Biochemist: The target is the large ribosomal subunit protein mL67 (mhr1) of Schizosaccharomyces pombe: MLEKNKYLYIFRHIQTNQVLLSQGNVLKKTALFQLPYPLQKPVAPNGMRPAKLRKDHWVPLLKVEFPNESMFQSVFMQLLNYRKYRSVQPLTSDLLKLPIPVRRRKIMRQEVPNTIADLADILNKEKFPENSVRLQLSDKSDSEYADWPPSVQIDSEEIKLSRGFREKTTVDEAR

The starting binder is an antibody Fv: VH: QVTLKESGPTLVKPTQTLTLTCTFSGFSLSTWGVGVAWIRQPPGKALEWLAHIDWDDDKRYYPALKNRLTITKDTSKNQVVLTMTNMDPVDTATYYCARIRYYDSSGYFDYWGQGTLVTVSS VL: EIVLTQSPDFQSVTPKEKVTITCRASQSIGSYIHWYQQKPDQYPKLLIKYASQSFSGVPSRFSGSGSGTDFTLTINSLEAEDAATYYCQQYDSLPLTFGQGTKVEIK

Co-folded model of the target and the binder:
């Protein structure tokens, strides 16, 4: 039935490195509205929106377990606000010198490190209890994009999700 | 743990070429999104960026000095080398190497070496 | 080239009091400003990146704010170990530039 959601799921596109934030371990088509530069062919005149969610193109980047739903909602909304804040910043002069296709690709490649840095900055400012937030990454070296507060426990086990449909948790393995 | 350390001569005569080596550990320049920079500080004065080299071999130089500067890397040795030609007494400064990282395309220096004082005099 | 002008050049402050350091850019640079602390005879250490994001291990009494041309570093309650010179640095445009520095002393 309805469970209180206390999990944040973040997905990465396998080719572009764009990022999608999700409240569930399965991406919904509406998540594509988060993309400023949609993955589309020049078939649709409606602009930047992709035609369809290709679930096989999106892989887990990280998962965060919060102590409760309230903390999850606060962090989730702040992450969305951080992304919006960056989207309205003027581009650096280095980016403006690049041809538009190169510039867009370079901006998209920054989404993974920027999102991880955003999460860490939010968690550093929230002052959660020590070890109260569990972070699990698909690639543990991605934790190097940020400096984590004592509230964060980085799981030694990497995410073993295929397309994000199924995950094996320690609760399910509870012995 | 990330560490950087500068090495090279501490005394250089005018017109000579300075070669400084930055040896670092705790990260690799084969990793996306990092670089190594050289910054100097004349005694009692502000910090001055000289050059940096990124993981993808992109190189940037302070424009007024670019004809005197060359920055290179050896990823297998975790080293970055700065060469500065035609040294002058005004170039006397503490020379730092630092790791450059990026957020929203803006670079900042999160880890620094201890610095090495280079004196240029006859 | 973007000039960063810090104010004041120097301040002597009683312990536990608030310190405010400003950095003004010669043109708009968004949030592309970073702050460093340099104690005497030491290398600089990163405090704040991207105007307001704290670096790891930086005490919570340090905070940054601002966008565009006017930026502020604040030390809420000055501690003895905070006596240092503070620098702002921009990377909106090359060349990368630093402010002239603000020296903070304990009164």
């Amino acid at each position: 039935m309805l469970e209180k959601n206390k999990y944040l799921y973040i997905f990465r596109h396998i080719q572009t490195n764009q990022v999608l934030l999700s409240q569930g371990n399965v991406l919904k088509k509406t998540a594509l509205f988060q993309l400023p530069y949609p993955l589309q062919k020049p078939v649709a005149p409606n602009g930047m929106r992709p035609a369809k969610l290709r679930k096989d193109h999106w892989v887990p980047l990280l998962k965060v377990e919060f102590p409760n739903e309230s903390m999850f909602q606060s962090v989730f909304m702040q992450l969305l606000n951080y992304r919006k804040y960056r989207s309205v910043q003027p581009l650096t002069s280095d980016l403006l010198k690049l041809p538009i296709p190169v510039r867009r690709r370079k901006i998209m490649r920054q989404e993974v490190p920027n999102t991880i840095a955003d999460l860490a900055d939010i968690l550093n400012k929230e002052k959660f209890p020590e070890n109260s937030v569990r972070l699990q990454l698909s690639d543990k070296s991605d934790s190097e994009y940020a400096d984590w507060p004592p509230s964060v426990q980085i799981d030694s086990e990497e995410i073993k999700l295929s397309r994000g449909f199924r995950e094996k948790t320690t609760v399910d393995e509870a012995r | 743990q990330v560490t950087l350390k500068e090495s090279g001569p501490t005394l250089v005569k005018p017109t000579q070429t300075l070669t400084l080596t930055c040896t670092f550990s705790g990260f690799s320049l084969s990793t996306w999104g990092v670089g190594v920079a050289w910054i100097r500080q004349p005694p009692g004065k502000a910090l001055e960026w000289l050059a940096h080299i990124d993981w993808d071999d992109d190189k940037r130089y302070y424009p007024a000095l670019k004809n005197r500067l060359t920055i290179t890397k050896d990823t297998s040795k975790n080293q970055v080398v700065l060469t500065m030609t035609n040294m002058d007494p005004v170039d006397t400064a503490t020379y730092y190497c630092a790791r450059i990282r990026y957020y929203d395309s803006s670079g900042y220096f999160d880890y620094w070496g201890q610095g090495t004082l280079v004196t240029v005099s006859s | 080239e973007i000039v960063l002008t810090q104010s004041p050049d120097f301040q002597s402050v009683t312990p536990k009091e608030k310190v405010t350091i400003t950095c003004r850019a010669s043109q708009s640079i968004g949030s592309y400003i970073h702050w460093y602390q340099q104690k005497p005879d030491q290398y600089p250490k990163l405090l704040i990146k991207y105007a307001s994001q704290s670096f790891s291990g930086v005490p919570s009494r340090f905070s940054g704010s601002g966008s565009g041309t006017d930026f502020t570093l604040t030390i809420n309650s000055l501690e003895a170990e905070d006596a240092a010179t503070y620098y702002c640095q921009q990377y909106d445009s090359l060349p990368l530039t630093f402010g002239q520095g603000t020296k903070v002393e304990i009164k």

How does it sit?

Structural biologist: All structures and binding effects here are inferred by computation, not observed. H: and L: mark the binder's heavy and light chains, each numbered sequentially; target residues have no prefix.

In CDR-H3, H:Y103 lies against the helical residues R86, N114, A117 and D118, hydrogen bonding to R86 and D118. H:R101 bonds to the backbone of E144 and Y145, H:S105 to Q110, and the H:D104 backbone to N114. In CDR-H1, H:W32 rests on R109, Q110 and P113. The light chain meets Y85, the stretch from P90 to S93, and D121.

Biochemist: What happens with H:W32Y and H:I100V?

Structural biologist: This mutant ranks higher and becomes the working design. The smaller ring keeps P113 and exchanges R109 and Q110 for Y145. Position H:100, in CDR-H3, has no lasting target contact either way. Salt bridges appear from H:R101 to D147 and from L:K49 to D121, but neither substitution can be credited alone.

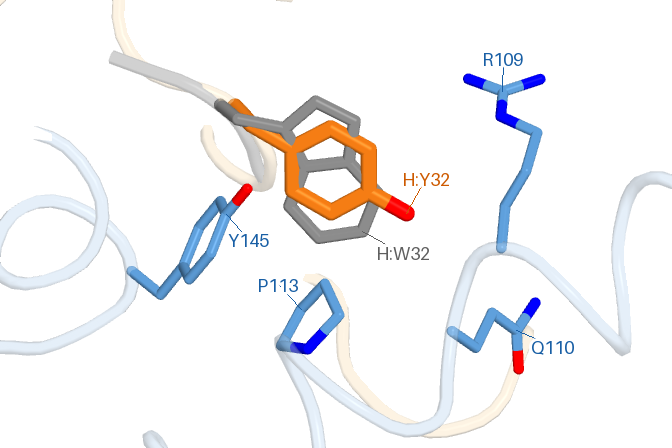
H:W32Y near R109, Q110, P113 and Y145, with the old binder overlaid on the new pose, the old side chain gray, the new orange and the target blue. In every panel, a dashed line is a polar contact in that particular model; only those that persist from model to model count as bonds in the text.

Biochemist: And H:V100I with H:Y103F?

Structural biologist: It ranks far lower. No reliable pose emerges, so its contacts cannot be read. Phenylalanine lacks the hydroxyl that lets tyrosine bond to R86 and D118. That loss is the likelier cause, since H:V100I merely restores the starting residue.

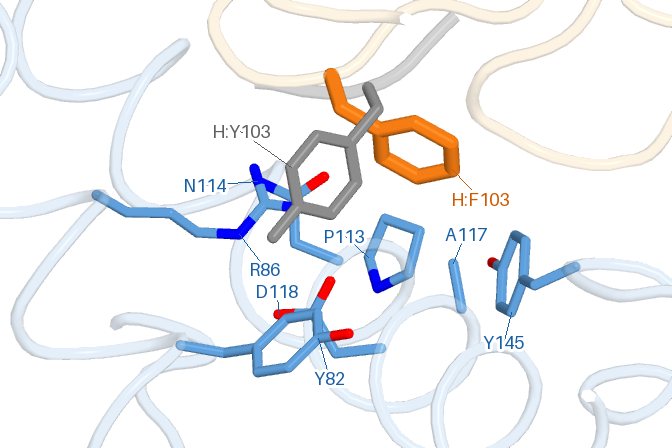
H:Y103F among R86, N114, A117 and D118.

Biochemist: What about H:D54Y, in CDR-H2, with H:V100I?

Structural biologist: Predicted binding is about the same, so the working design stays. Neither position steadily touches the target before or after. Elsewhere, H:Y102 gains a hydrogen bond to Q110, while L:D92 loses its backbone bond to D94 and H:R60 approaches the like-charged K106.

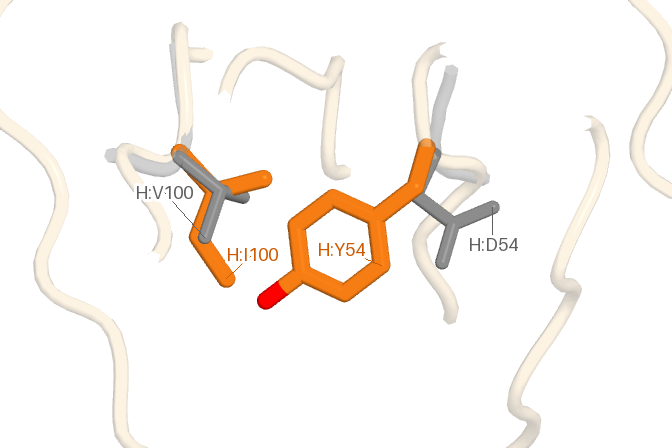
H:D54Y and H:V100I, with no target residue near enough to draw.

Biochemist: Suppose H:V100I comes with H:Y102W?

Structural biologist: The rank hardly moves, and the pair is not kept. Neither ring at H:102 settles against the target, despite sitting beside H:Y103. L:Y50 picks up Y85, while the H:R101 bridge to D147 goes. With H:V100I tolerated again, the earlier drop points more firmly to H:Y103F.

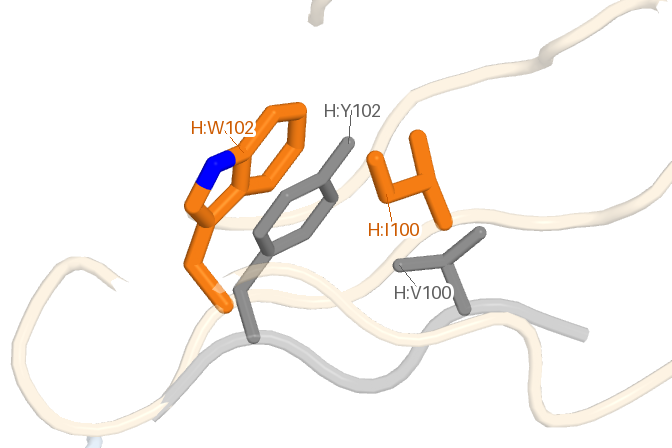
H:V100I and H:Y102W, with no target residue within drawing distance.

Biochemist: How does H:D104W fare alone?

Structural biologist: It ranks about level and is left behind. Either residue leans on R86 and bonds to N114 through its backbone, which may explain why such different side chains are interchangeable. H:Y32 gains R109 and Q110, but the bridges to D147 and D121 disappear, as does the bond from H:Y103 to R86.

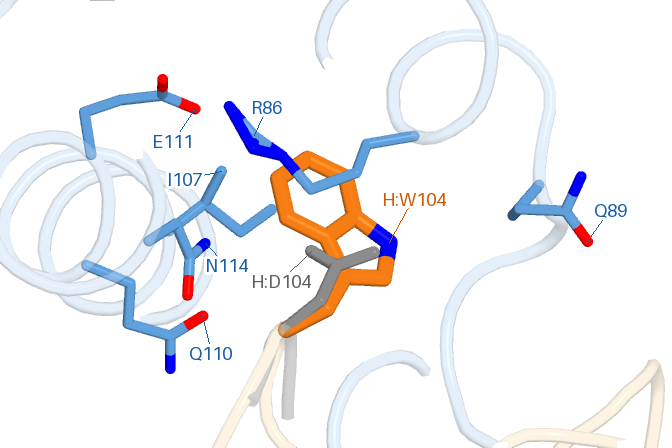
H:D104W beside R86, Q110 and N114.

Biochemist: What do H:Y32F and H:V100I do together?

Structural biologist: They are predicted to strengthen binding, giving a new working design that differs from the start only by H:W32F. Phenylalanine holds P113 and Y145 and recovers R109. H:R101 gains a bond to the E144 backbone, although the bridges to D147 and D121 are lost. A plain ring plausibly suits a surface made of proline, tyrosine and arginine's hydrocarbon stem.

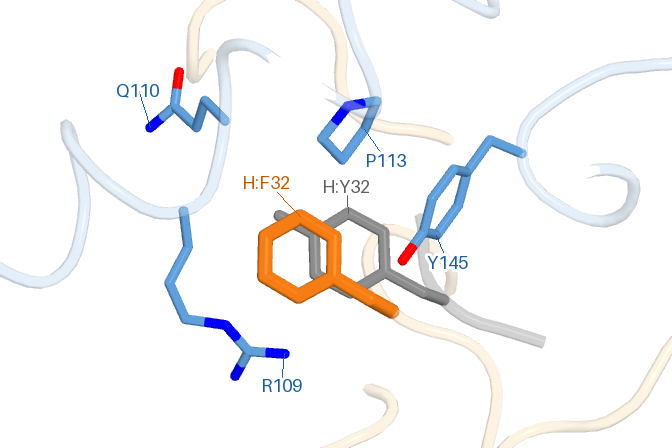
H:Y32F with R109, Q110, P113 and Y145.

Biochemist: And next door, H:T31K?

Structural biologist: That mutant is predicted to bind far worse. Threonine hydrogen bonds to E144; lysine instead bonds to S141, pairs with D142 and lies against Y145. Meanwhile H:F32 stops packing against Y145, H:R101 loses its bond to that residue's backbone, and H:Y103 loses its packing with R86. The new salt bridge may come at the cost of disturbing the surrounding interface.

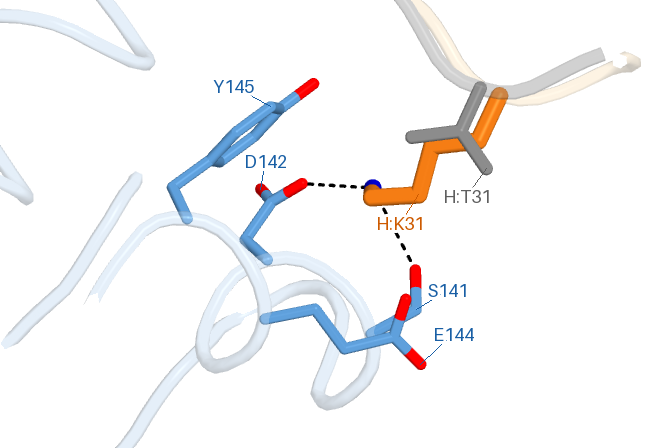
H:T31K near S141, D142, E144 and Y145, with the old binder overlaid on the new pose.

Biochemist: What of H:F32Y with H:S106G?

Structural biologist: The modelled interface deteriorates sharply. Tyrosine retains only P113, and H:106, previously without a steady partner, just grazes T92. Hydrogen bonds vanish between H:R101 and E144, the H:S105 backbone and Q110, and L:S31 and Y85. Glycine might loosen CDR-H3, but its effect is not isolated.

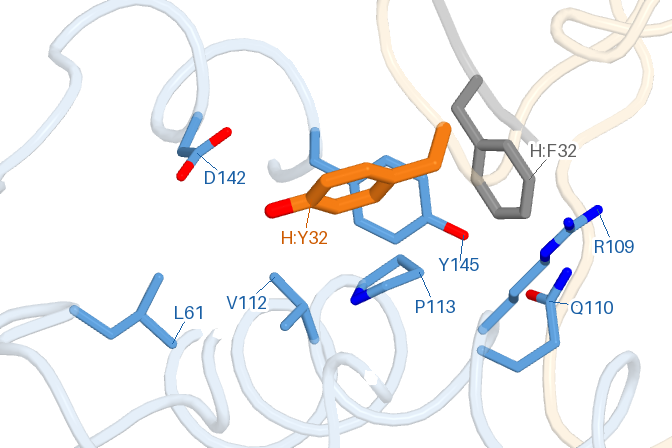
H:F32Y amid R109, Q110, P113 and Y145.

Biochemist: How about H:T31R, H:F32Y and L:Q53R combined?

Structural biologist: Predicted binding is essentially unchanged, and none is carried forward from this mutant. H:R31 forms salt bridges with D142 and E144 and bonds to S141 and Y145. In CDR-L2, where glutamine only brushes the target, L:R53 lies against Y82 and D121 and pairs with D118. However, the H:32 ring and H:R101 both lose contacts with Y145, so gains and losses may cancel.

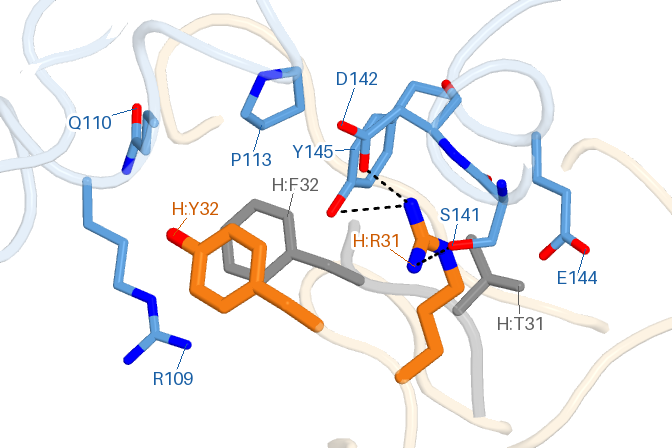
H:F32Y and H:T31R near R109, P113, D142, E144 and Y145.

Biochemist: And H:F32Y with H:Y103W?

Structural biologist: The pair is predicted to destabilize the complex greatly. Tryptophan still bonds to D118 and rests against Y85 and R86, but gives up N114, A117 and the hydrogen bond to R86. H:Y32 also loses R109. The bulkier indole probably fits poorly between these helices, though both substitutions could contribute.

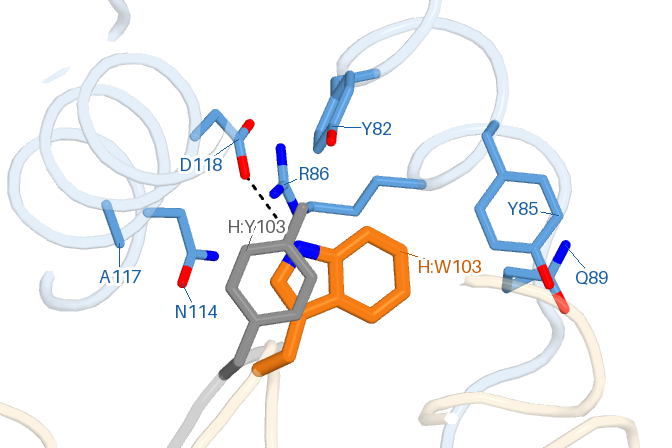
H:Y103W among Y85, R86, N114, A117 and D118.

Biochemist: What follows from L:S31Y with L:Q53R?

Structural biologist: The modelled interface improves slightly, and this becomes the working design. In CDR-L1, tyrosine trades serine's hydrogen bonds to Y85 and Q89 for packing against both. L:R53 again replaces glancing contacts by resting on Y82 and pairing with D118. The bridges to D147 and D121 return, while H:F32 loses R109. A ring beside Y85 and a positive charge beside D118 both make chemical sense, but their shares cannot be separated.

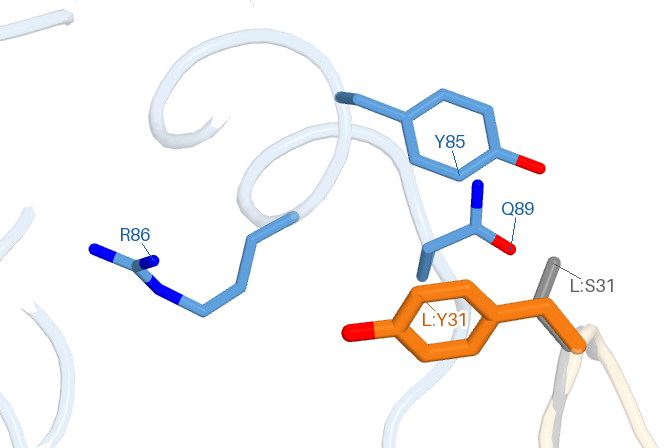
L:S31Y beside Y85, R86 and Q89.

Biochemist: Now H:T31K with H:F32W?

Structural biologist: It ranks slightly lower. Lysine keeps threonine's contact with E144 and adds S141 and Y145, while tryptophan adds Q110 to P113 and Y145. These contacts do not explain the decline.

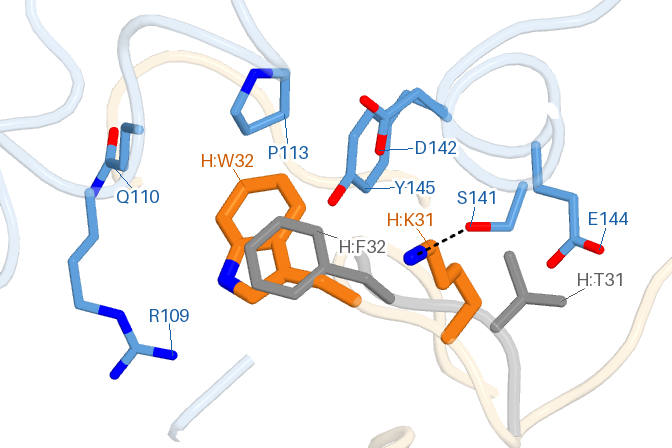
H:F32W and H:T31K with Q110, P113, S141, E144 and Y145.

Biochemist: And H:T31K with H:F32Y?

Structural biologist: This one is predicted to bind about equally well, so the working design stands. Lysine adds a salt bridge to E144, and tyrosine keeps P113 and Y145. Lysine's large penalty on its own therefore seems to depend on the rest of the design.

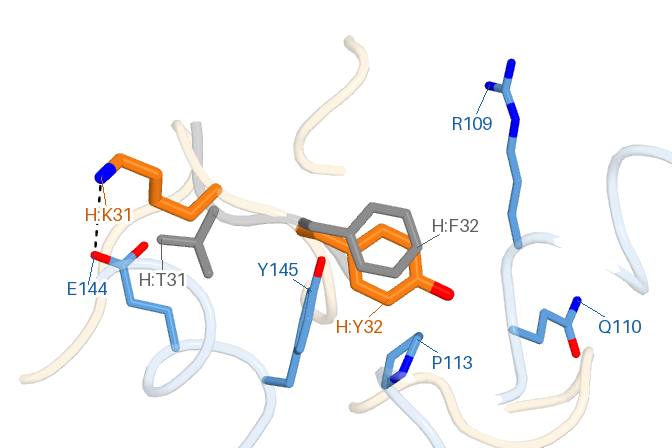
H:F32Y and H:T31K near P113, E144 and Y145.

Biochemist: What does L:Y32Q do?

Structural biologist: It is predicted to weaken binding slightly. This CDR-L1 tyrosine lies along P90, L91 and T92 and bonds to the P90 backbone, whereas glutamine keeps only T92. H:R101 also loses its bond to Y145, and L:R53 nears the positive R86. A broad ring appears to cover this target loop better than a flexible amide.

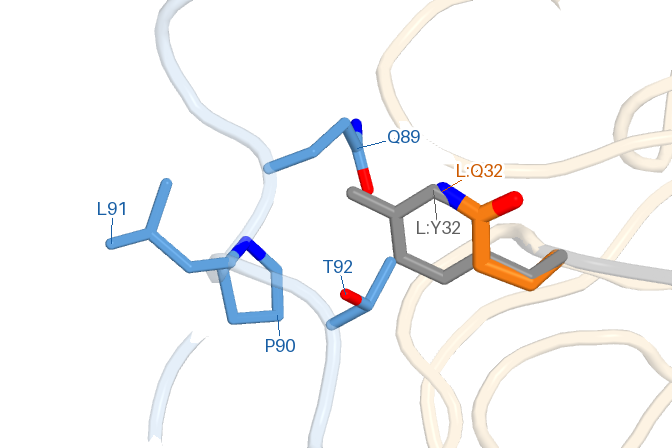
L:Y32Q alongside Q89, P90, L91 and T92.

Biochemist: Which design comes out best overall?

Structural biologist: The one carrying H:W32F, L:S31Y and L:Q53R. It ranks far higher than the start, and its interface is confidently predicted. Its sequence is: VH: QVTLKESGPTLVKPTQTLTLTCTFSGFSLSTFGVGVAWIRQPPGKALEWLAHIDWDDDKRYYPALKNRLTITKDTSKNQVVLTMTNMDPVDTATYYCARIRYYDSSGYFDYWGQGTLVTVSS VL: EIVLTQSPDFQSVTPKEKVTITCRASQSIGYYIHWYQQKPDQYPKLLIKYASRSFSGVPSRFSGSGSGTDFTLTINSLEAEDAATYYCQQYDSLPLTFGQGTKVEIK

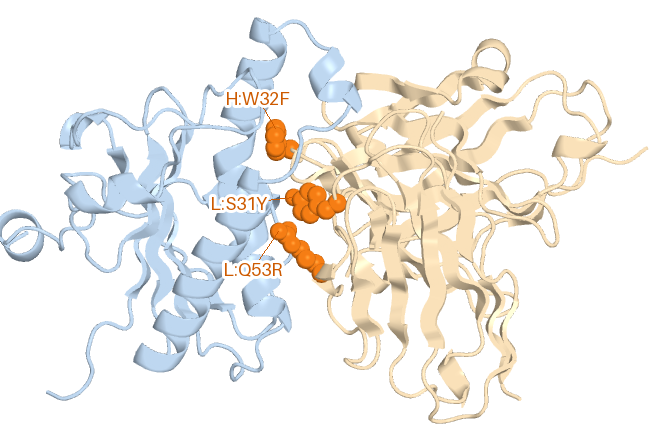
The final complex, with the target pale blue, the binder pale orange and the side chains changed from the start as orange spheres.

Biochemist: So what does this target want from a binder?

Structural biologist: The predictions favor tyrosine at H:103, with its ring against N114 and A117 and hydrogen bonds to R86 and D118. Around it, H:R101 holds the E144 and Y145 backbone and joins H:R99 in pairing with D147, while H:S105 bonds to Q110. They favor an aromatic residue at H:32 against P113 and Y145, preferably phenylalanine.

On the light chain, they modestly favor tyrosine at L:32 along the P90 loop, and tyrosine at L:31 together with arginine at L:53. L:K49 pairs with D121, and L:D92 bonds to the backbone of S93 and D94.

The mutants altering H:54, H:102 or H:104 offer no predicted gain. Phenylalanine or tryptophan at H:103 and glycine at H:106 look best avoided, although each appears only alongside another substitution. Threonine is the safer choice at H:31, where long positive side chains add contacts, yet no mutant carrying one ranks higher.